The target is a phytanoyl-CoA dioxygenase family protein from a Poribacteria bacterium.

Target sequence: MLQIPAFKRRSRMPTENLSETINPYVTQMREEGWCVLEDVIPADIVNSVREEVETSEADYNAFSKDNGRWERNVISFMPNFASHLANERLLAVIRELLGPQVRISQTEYKIRPPHYQLVRAYHSDFPYDLNQKWHITQPFPTAVIGITTLWMLTDFTTENGGTWIVPKSHVDLRNPRGKEDGIGDRNPLAGEMQAVGSAGSVLIMDSRIWHSNAENPSDGRRTAVVVRYAPWWLNLELFGVNTATIPGETYDKFPDDVKLLYEHRAEDREPALWV

Starting binder sequence: MKKFEIDDDFAKILELPPEELKEFIRNVDSIEFGVKFGNYLKKNYEGDEEKLKKVFREVFDLAKEELPKREQTKILSVLILILGEEKIEELLKE

The two are predicted to dock like this:
Amino acid sequence: MLQIPAFKRRSRMPTENLSETINPYVTQMREEGWCVLEDVIPADIVNSVREEVETSEADYNAFSKDNGRWERNVISFMPNFASHLANERLLAVIRELLGPQVRISQTEYKIRPPHYQLVRAYHSDFPYDLNQKWHITQPFPTAVIGITTLWMLTDFTTENGGTWIVPKSHVDLRNPRGKEDGIGDRNPLAGEMQAVGSAGSVLIMDSRIWHSNAENPSDGRRTAVVVRYAPWWLNLELFGVNTATIPGETYDKFPDDVKLLYEHRAEDREPALWV
Amino acid sequence: MKKFEIDDDFAKILELPPEELKEFIRNVDSIEFGVKFGNYLKKNYEGDEEKLKKVFREVFDLAKEELPKREQTKILSVLILILGEEKIEELLKE
Repeated sequence: MLQIPAFKRRSRMPTENLSETINPYVTQMREEGWCVLEDVIPADIVNSVREEVETSEADYNAFSKDNGRWERNVISFMPNFASHLANERLLAVIRELLGPQVRISQTEYKIRPPHYQLVRAYHSDFPYDLNQKWHITQPFPTAVIGITTLWMLTDFTTENGGTWIVPKSHVDLRNPRGKEDGIGDRNPLAGEMQAVGSAGSVLIMDSRIWHSNAENPSDGRRTAVVVRYAPWWLNLELFGVNTATIPGETYDKFPDDVKLLYEHRAEDREPALWV
Repeated sequence: MKKFEIDDDFAKILELPPEELKEFIRNVDSIEFGVKFGNYLKKNYEGDEEKLKKVFREVFDLAKEELPKREQTKILSVLILILGEEKIEELLKE
């Protein structure tokens, strides 16, 4: 028998002052489906965090350097980055949208070299892929089911590959990749913009928002880490997502508040539904 | 037993004696079971809270007995997507 109400609330609710501080971001998330939260990684250390990511020993064979470097399940190789995953302001925004018990489902990095070319590849992360396999009728009763964050380890600009987004598309039930929806995922879309921000900022997206990788025509590298936050109840095997086990040695080194985000993936643990 | 003809097949599955239903639950894909069960509940009992809860408890309590927690979370994840978090929290009480 599951005991649900009180002890599902493992995390702190925001204080009154913190709630006022994040309220503009939560409002923008609800209205637009995205926002940029500044200074999540302090400016004076963001370069050392970026260097950790860029020099990590993760497996490089997932993509060629012609497509930029993209690696998955990399948190074990980035302990200095990991310490920021439970940033108080960031989690307050995410918890207002997903509820108090959130988990990290995926951590990966994407490095765009100078002069990196690509065409648009518009998509949403959830729930459109789910419905292609399981045919569950939208809209789902629970509106927000995932939050995708892009951690800007270099500046994101319109000239170096800031992510394309279509504001307000998080409430559009059409699928950019679905031929029957008449959108077309390879072309510019009406209302598109690039998300921009200084190094240390985090782009926060409702997982439903239409977004695309962007080319990097500039002379510099663009470095990002992608971290997906999910509510406690969402089992990501529904999406075929590889949620590789985090080695116990790595997990034991996380700060306590970061451990809470990953406990469902730690070696020798079952995924917690209600604990 | 991994067919998608859910309404007729799933209703017949619910008519099995409890020991046979437990065996079915142990042997089918938990995500597929969750989709069929959730769709069945929504189609047949949406708006009838008493029957919805009764059928949910009769079936899910067997899944709790037979499946490790990881497999239970697959079923619940799908049920929440189909019926909503608030509804499933209510159904899990008692």

All structures and outcomes described here are computed predictions, without experimental confirmation.

Trial 1 changes binder Thr73 to Ser and Ile82 to Val. Thr73 hydrogen-bonds to target Asn235 and rests against Leu273, while Ile82 contacts target Ile136. The variant performs about as well in silico as the starting design, which remains the baseline. Ser73 keeps the hydrogen bond but loses Leu273, and Val82 only grazes Ile136, suggesting that a little trimming is tolerated.

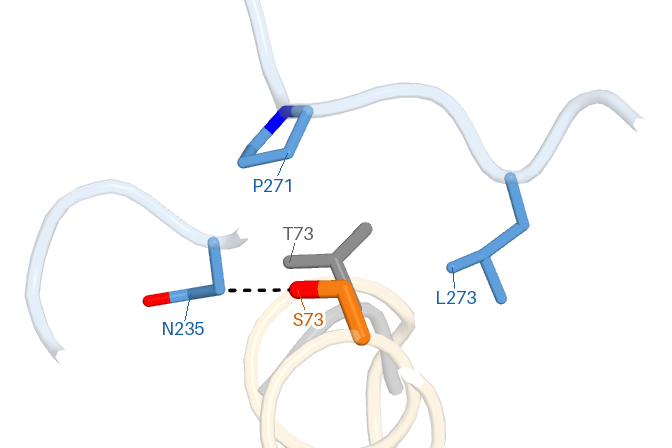
Thr73 to Ser, with the old side chain gray, the new one orange, and target Asn235, Pro271 and Leu273 blue. Only one of the repeated predictions is pictured each time, with dashes for its possible hydrogen bonds; the discussion ignores those that don't recur across predictions.

Trial 2 changes binder Ile31 to Arg and Ser77 to Trp. Ile31 lies against target Trp134 and Leu238, and Ser77 hydrogen-bonds to the target backbone at Trp233 and Asn235. The result is a far poorer predicted binder. It cannot be placed reliably on the target; a charge at a hydrophobic patch or bulk near the backbone could be responsible.

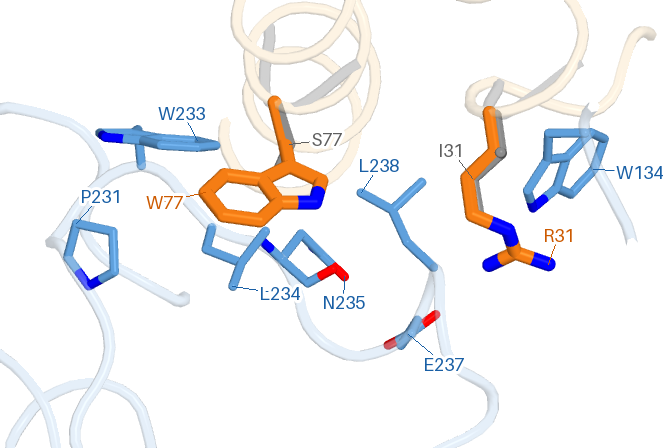
Ile31 to Arg and Ser77 to Trp, superimposed on the baseline pose, near target Trp134, Trp233, Asn235 and Leu238.

Trial 3 changes the binder's backbone-bonding Ser77 to Glu, along with Leu92 to Ile, where the leucine contacts target Trp274. This pair underperforms severely in silico. Its binding mode is again uncertain, but the recurrence suggests that position 77 needs a small side chain.

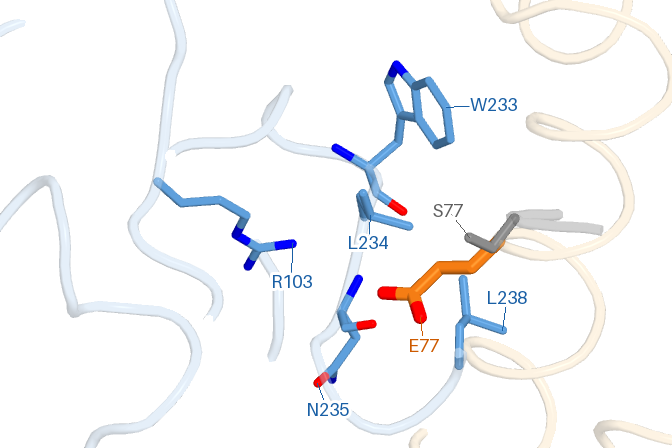
Ser77 to Glu beside target Trp233, Leu234 and Asn235.

Trial 4 changes binder Glu85 to Ile and Glu94 to Asp. Glu85 hydrogen-bonds to target Trp232 and Trp233 and, through its backbone, to Thr142; terminal Glu94 has no persistent contact. The variant outperforms in silico and becomes the baseline. In a shifted pose, Ile85 keeps the backbone bond and nestles against target Phe7, Thr142 and Trp233. These largely aromatic surroundings plausibly prefer a hydrocarbon to a carboxylate, although Asp94 may also contribute.

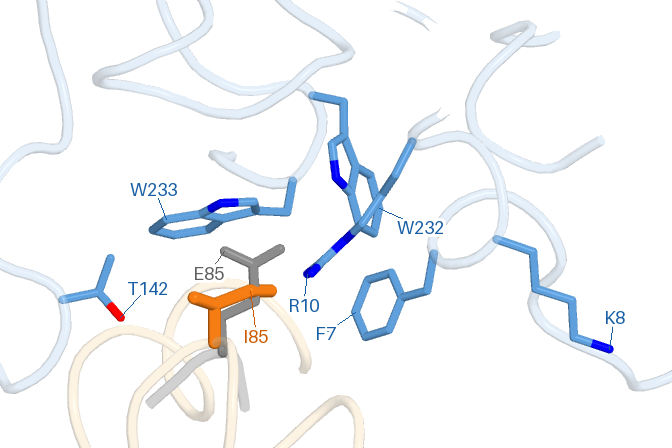
Glu85 to Ile among target Phe7, Thr142, Trp232 and Trp233.

Trial 5 changes Val28 to Ala in a binder loop and Leu79 to Val in helix 5. Neither original residue consistently touches the target. The variant is a poorer predicted binder. The new residues also lack steady contacts, yet the pose moves and binder Lys69 loses a salt bridge to target Glu270. Smaller side chains may disturb the binder's own packing.

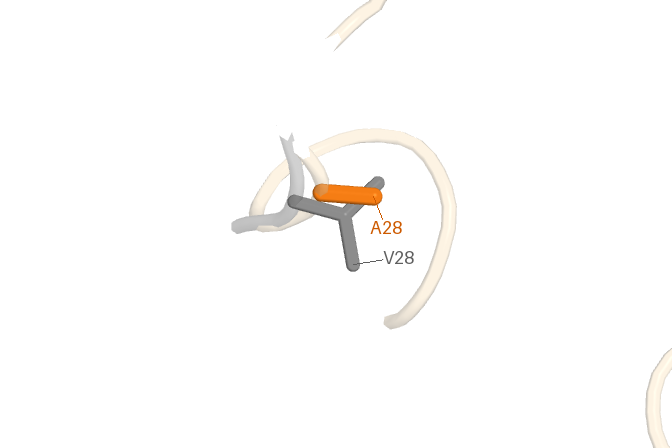
Val28 to Ala, with no target residue near enough to draw.

Trial 6 changes binder Phe60 to Asn and Ile80 to Trp. Phe60, in helix 4, has no regular target partner, while Ile80 leans on target Trp233. In silico, the variant underperforms by a wide margin. Asn60 bonds to the backbone of target Leu2, and Trp80 reaches target Ile4, Trp232 and Trp233, but binder Val78 and Leu81 leave target Ile136. The bulky indole may displace helix 5, or losing Phe60 may weaken the fold.

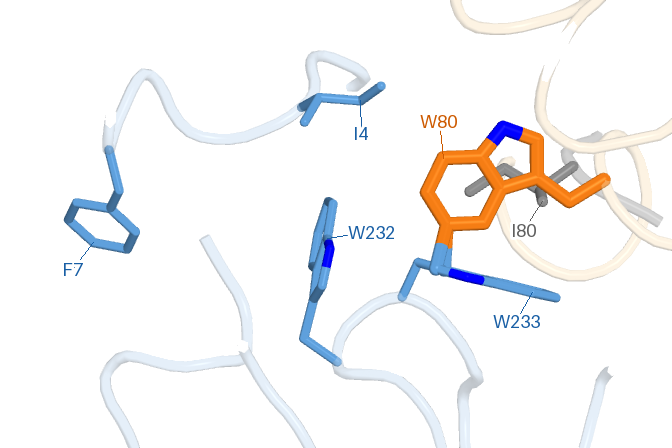
Ile80 to Trp near target Ile4, Phe7, Trp232 and Trp233.

Trial 7 changes the same binder Phe60 to Ile, together with Glu89 to Gln, where the glutamate touches target Phe7. A poorer predicted binder results. Ile60 meets target Met1 and Gln89 meets target Ile4, while binder Leu81 loses target Phe140. Both trials removing Phe60 lose ground, consistent with a structural role for its ring.

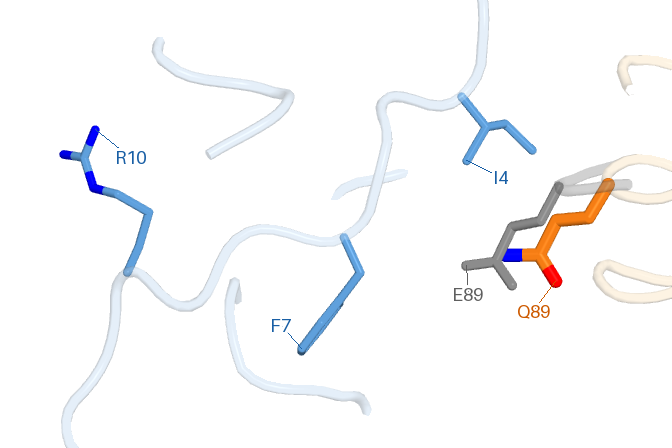
Glu89 to Gln near target Ile4, Phe7 and Arg10.

Trial 8 changes binder Lys64 to Glu and Leu81 to Trp. Lys64 touches target Leu2, and Leu81 sits among target Ile136, Phe140, Ile145 and Trp233. The variant underperforms in silico. Glu64 engages target Met1 and Leu2, while Trp81 contacts target Phe126, Pro127, Pro141 and Ile145. The pose shifts and binder Ile85 loses its backbone bond, suggesting that tryptophan is too large for the leucine's pocket.

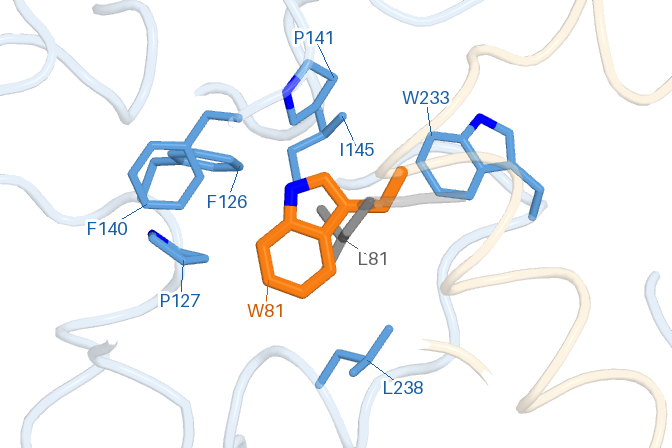
Leu81 to Trp among target Phe126, Phe140, Ile145 and Trp233.

Trial 9 changes binder Asn39 to Lys and Thr73 to Ser. Asn39 only brushes target His135, and Thr73 in this baseline touches target Trp274. This is a better predicted binder, and both replacements carry forward. The pose adjusts, with Lys39 bonding to the His135 backbone and Ser73 bonding to target Asn235 while touching Leu273. Since Ser73 accompanies no gain in trial 1, lysine's longer reach is the likelier explanation, though the backgrounds differ.

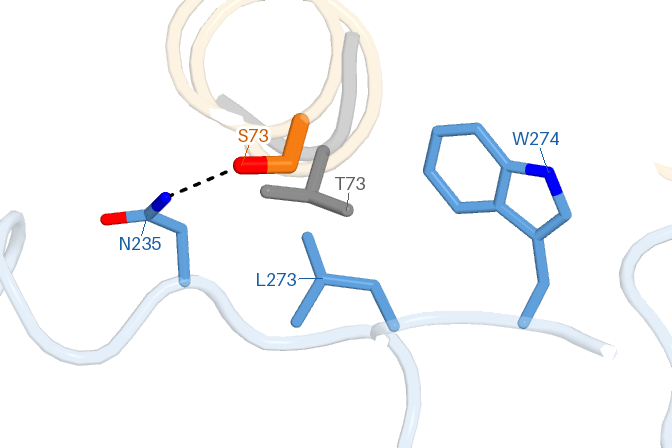
Thr73 to Ser beside target Asn235, Leu273 and Trp274.

Trial 10 changes binder Lys64 to Val and Ser73 to Trp. Lys64 now lacks a steady partner, while Ser73 contacts target Asn235 and Leu273. The pair outperforms in silico and enters the baseline. Val64 makes no lasting contact, but Trp73 lodges among target Arg103, Trp233, Leu234, Asn235, His264, Pro271 and Leu273, hydrogen-bonding to the backbone of Trp232 and Trp233. The indole probably fills a pocket that serine leaves open, although an effect of Val64 cannot be excluded.

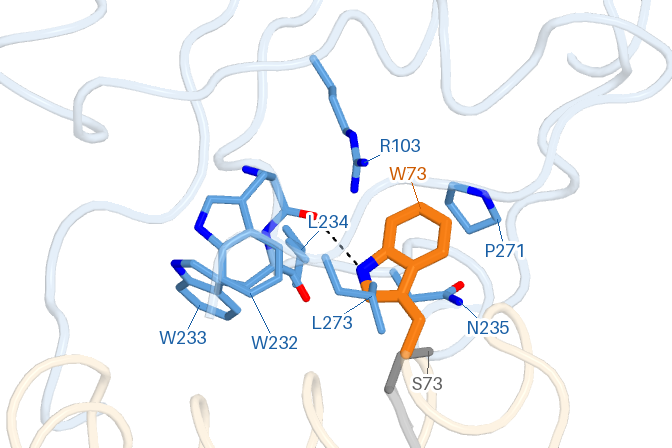
Ser73 to Trp among target Arg103, Trp233, Asn235, Pro271 and Leu273.

Trial 11 changes binder Trp73 to Gln and Ser77 to Asn, altering the pocket's occupant and its backbone-bonding neighbor. The variant is a much poorer predicted binder. Asn77 retains the bonds to target Trp233 and Asn235, but the pose moves and Gln73 touches only target Leu238. Those hydrogen bonds apparently cannot make up for a vacated pocket.

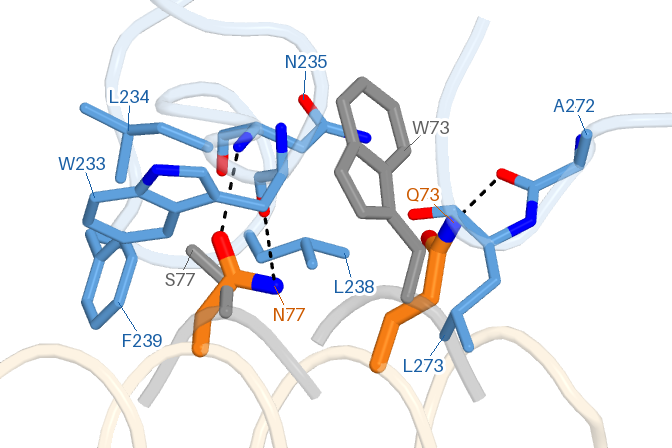
Trp73 to Gln and Ser77 to Asn near target Trp233, Asn235, Leu238 and Phe239.

Trial 12 changes binder Lys39 to Trp and Trp73 to Asp. Lys39 bonds to the backbone of target Trp134 and His135, while Trp73 fills its pocket. The combination underperforms heavily in silico. Trp39 keeps the His135 bond and adds target Ile136, but Asp73 retains only target Leu273. A short, charged side chain is probably ill suited to replacing an enclosed ring.

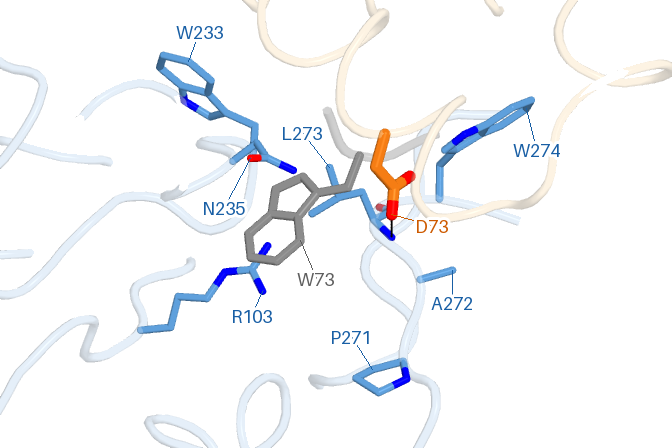
Trp73 to Asp near target Arg103, Trp233, Pro271 and Leu273.

Trial 13 changes binder Lys39 to Thr and Trp73 to Leu, starting from the same backbone bonds and pocket contacts. It yields a far poorer predicted binder. Thr39 has no stable contact, and Leu73 rests on target Trp274 instead. Hydrophobicity alone seems insufficient at position 73, though the lost lysine bonds may share the blame.

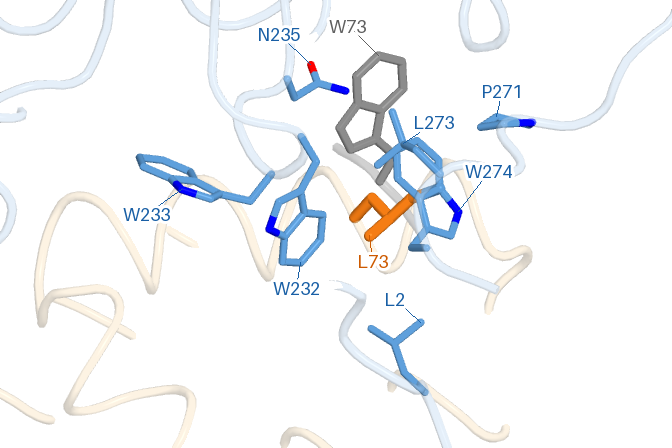
Trp73 to Leu near target Trp233, Leu273 and Trp274.

Trial 14 changes binder Arg70 to Thr and Val78 to Tyr. Arg70 bonds to the backbone of target His264 and Arg269 and lies against Pro271; Val78 touches target Leu238. The variant greatly underperforms in silico. Thr70 merely skims target Asn235, Tyr78 adds target Ile136, and binder Trp73 loses its bond to target Trp232 as the pose shifts. Threonine's short reach, tyrosine's bulk or both may be responsible.

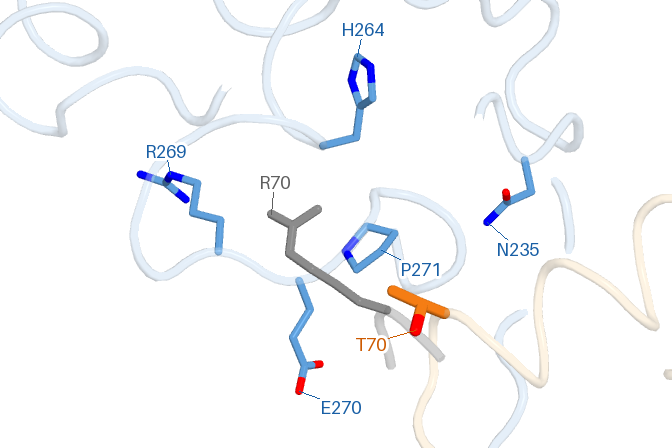
Arg70 to Thr near target Asn235, His264, Arg269 and Pro271.

The best design is that of trial 10, a far better predicted binder than the start. Its net replacements are Asn39 to Lys, Lys64 to Val, Thr73 to Trp, Glu85 to Ile and Glu94 to Asp.

Final binder sequence: MKKFEIDDDFAKILELPPEELKEFIRNVDSIEFGVKFGKYLKKNYEGDEEKLKKVFREVFDLAVEELPKREQWKILSVLILILGIEKIEELLKD

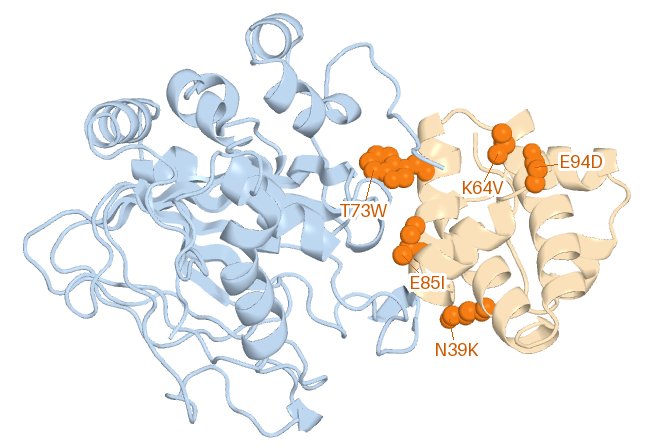
The final complex, with the target pale blue, the binder pale orange and side chains differing from the start as orange spheres.

The predictions favor an interface centered on binder helix 5. It presents tryptophan at 73 to the pocket between target Trp233 and Pro271, a small serine at 77 and a long arginine at 70 to the target backbone, and Lys74 to target Glu237. Medium-sized aliphatic residues at binder positions 78, 80, 81 and 82, joined by Ile85 in helix 6, cover target Ile136, Phe140, Ile145, Trp233 and Leu238. From helix 3, binder Ile31 and Val35 flank target Trp134, while Lys39 donates hydrogen bonds to the nearby target backbone.

The predictions disfavor smaller residues in place of binder Trp73 or Arg70, enlarging Ser77, aromatic bulk at 78, 80 or 81, and trimming residues such as Val28, Phe60 and Leu79 that may support the fold. Because all replacements come in pairs, each single-position preference remains an inference.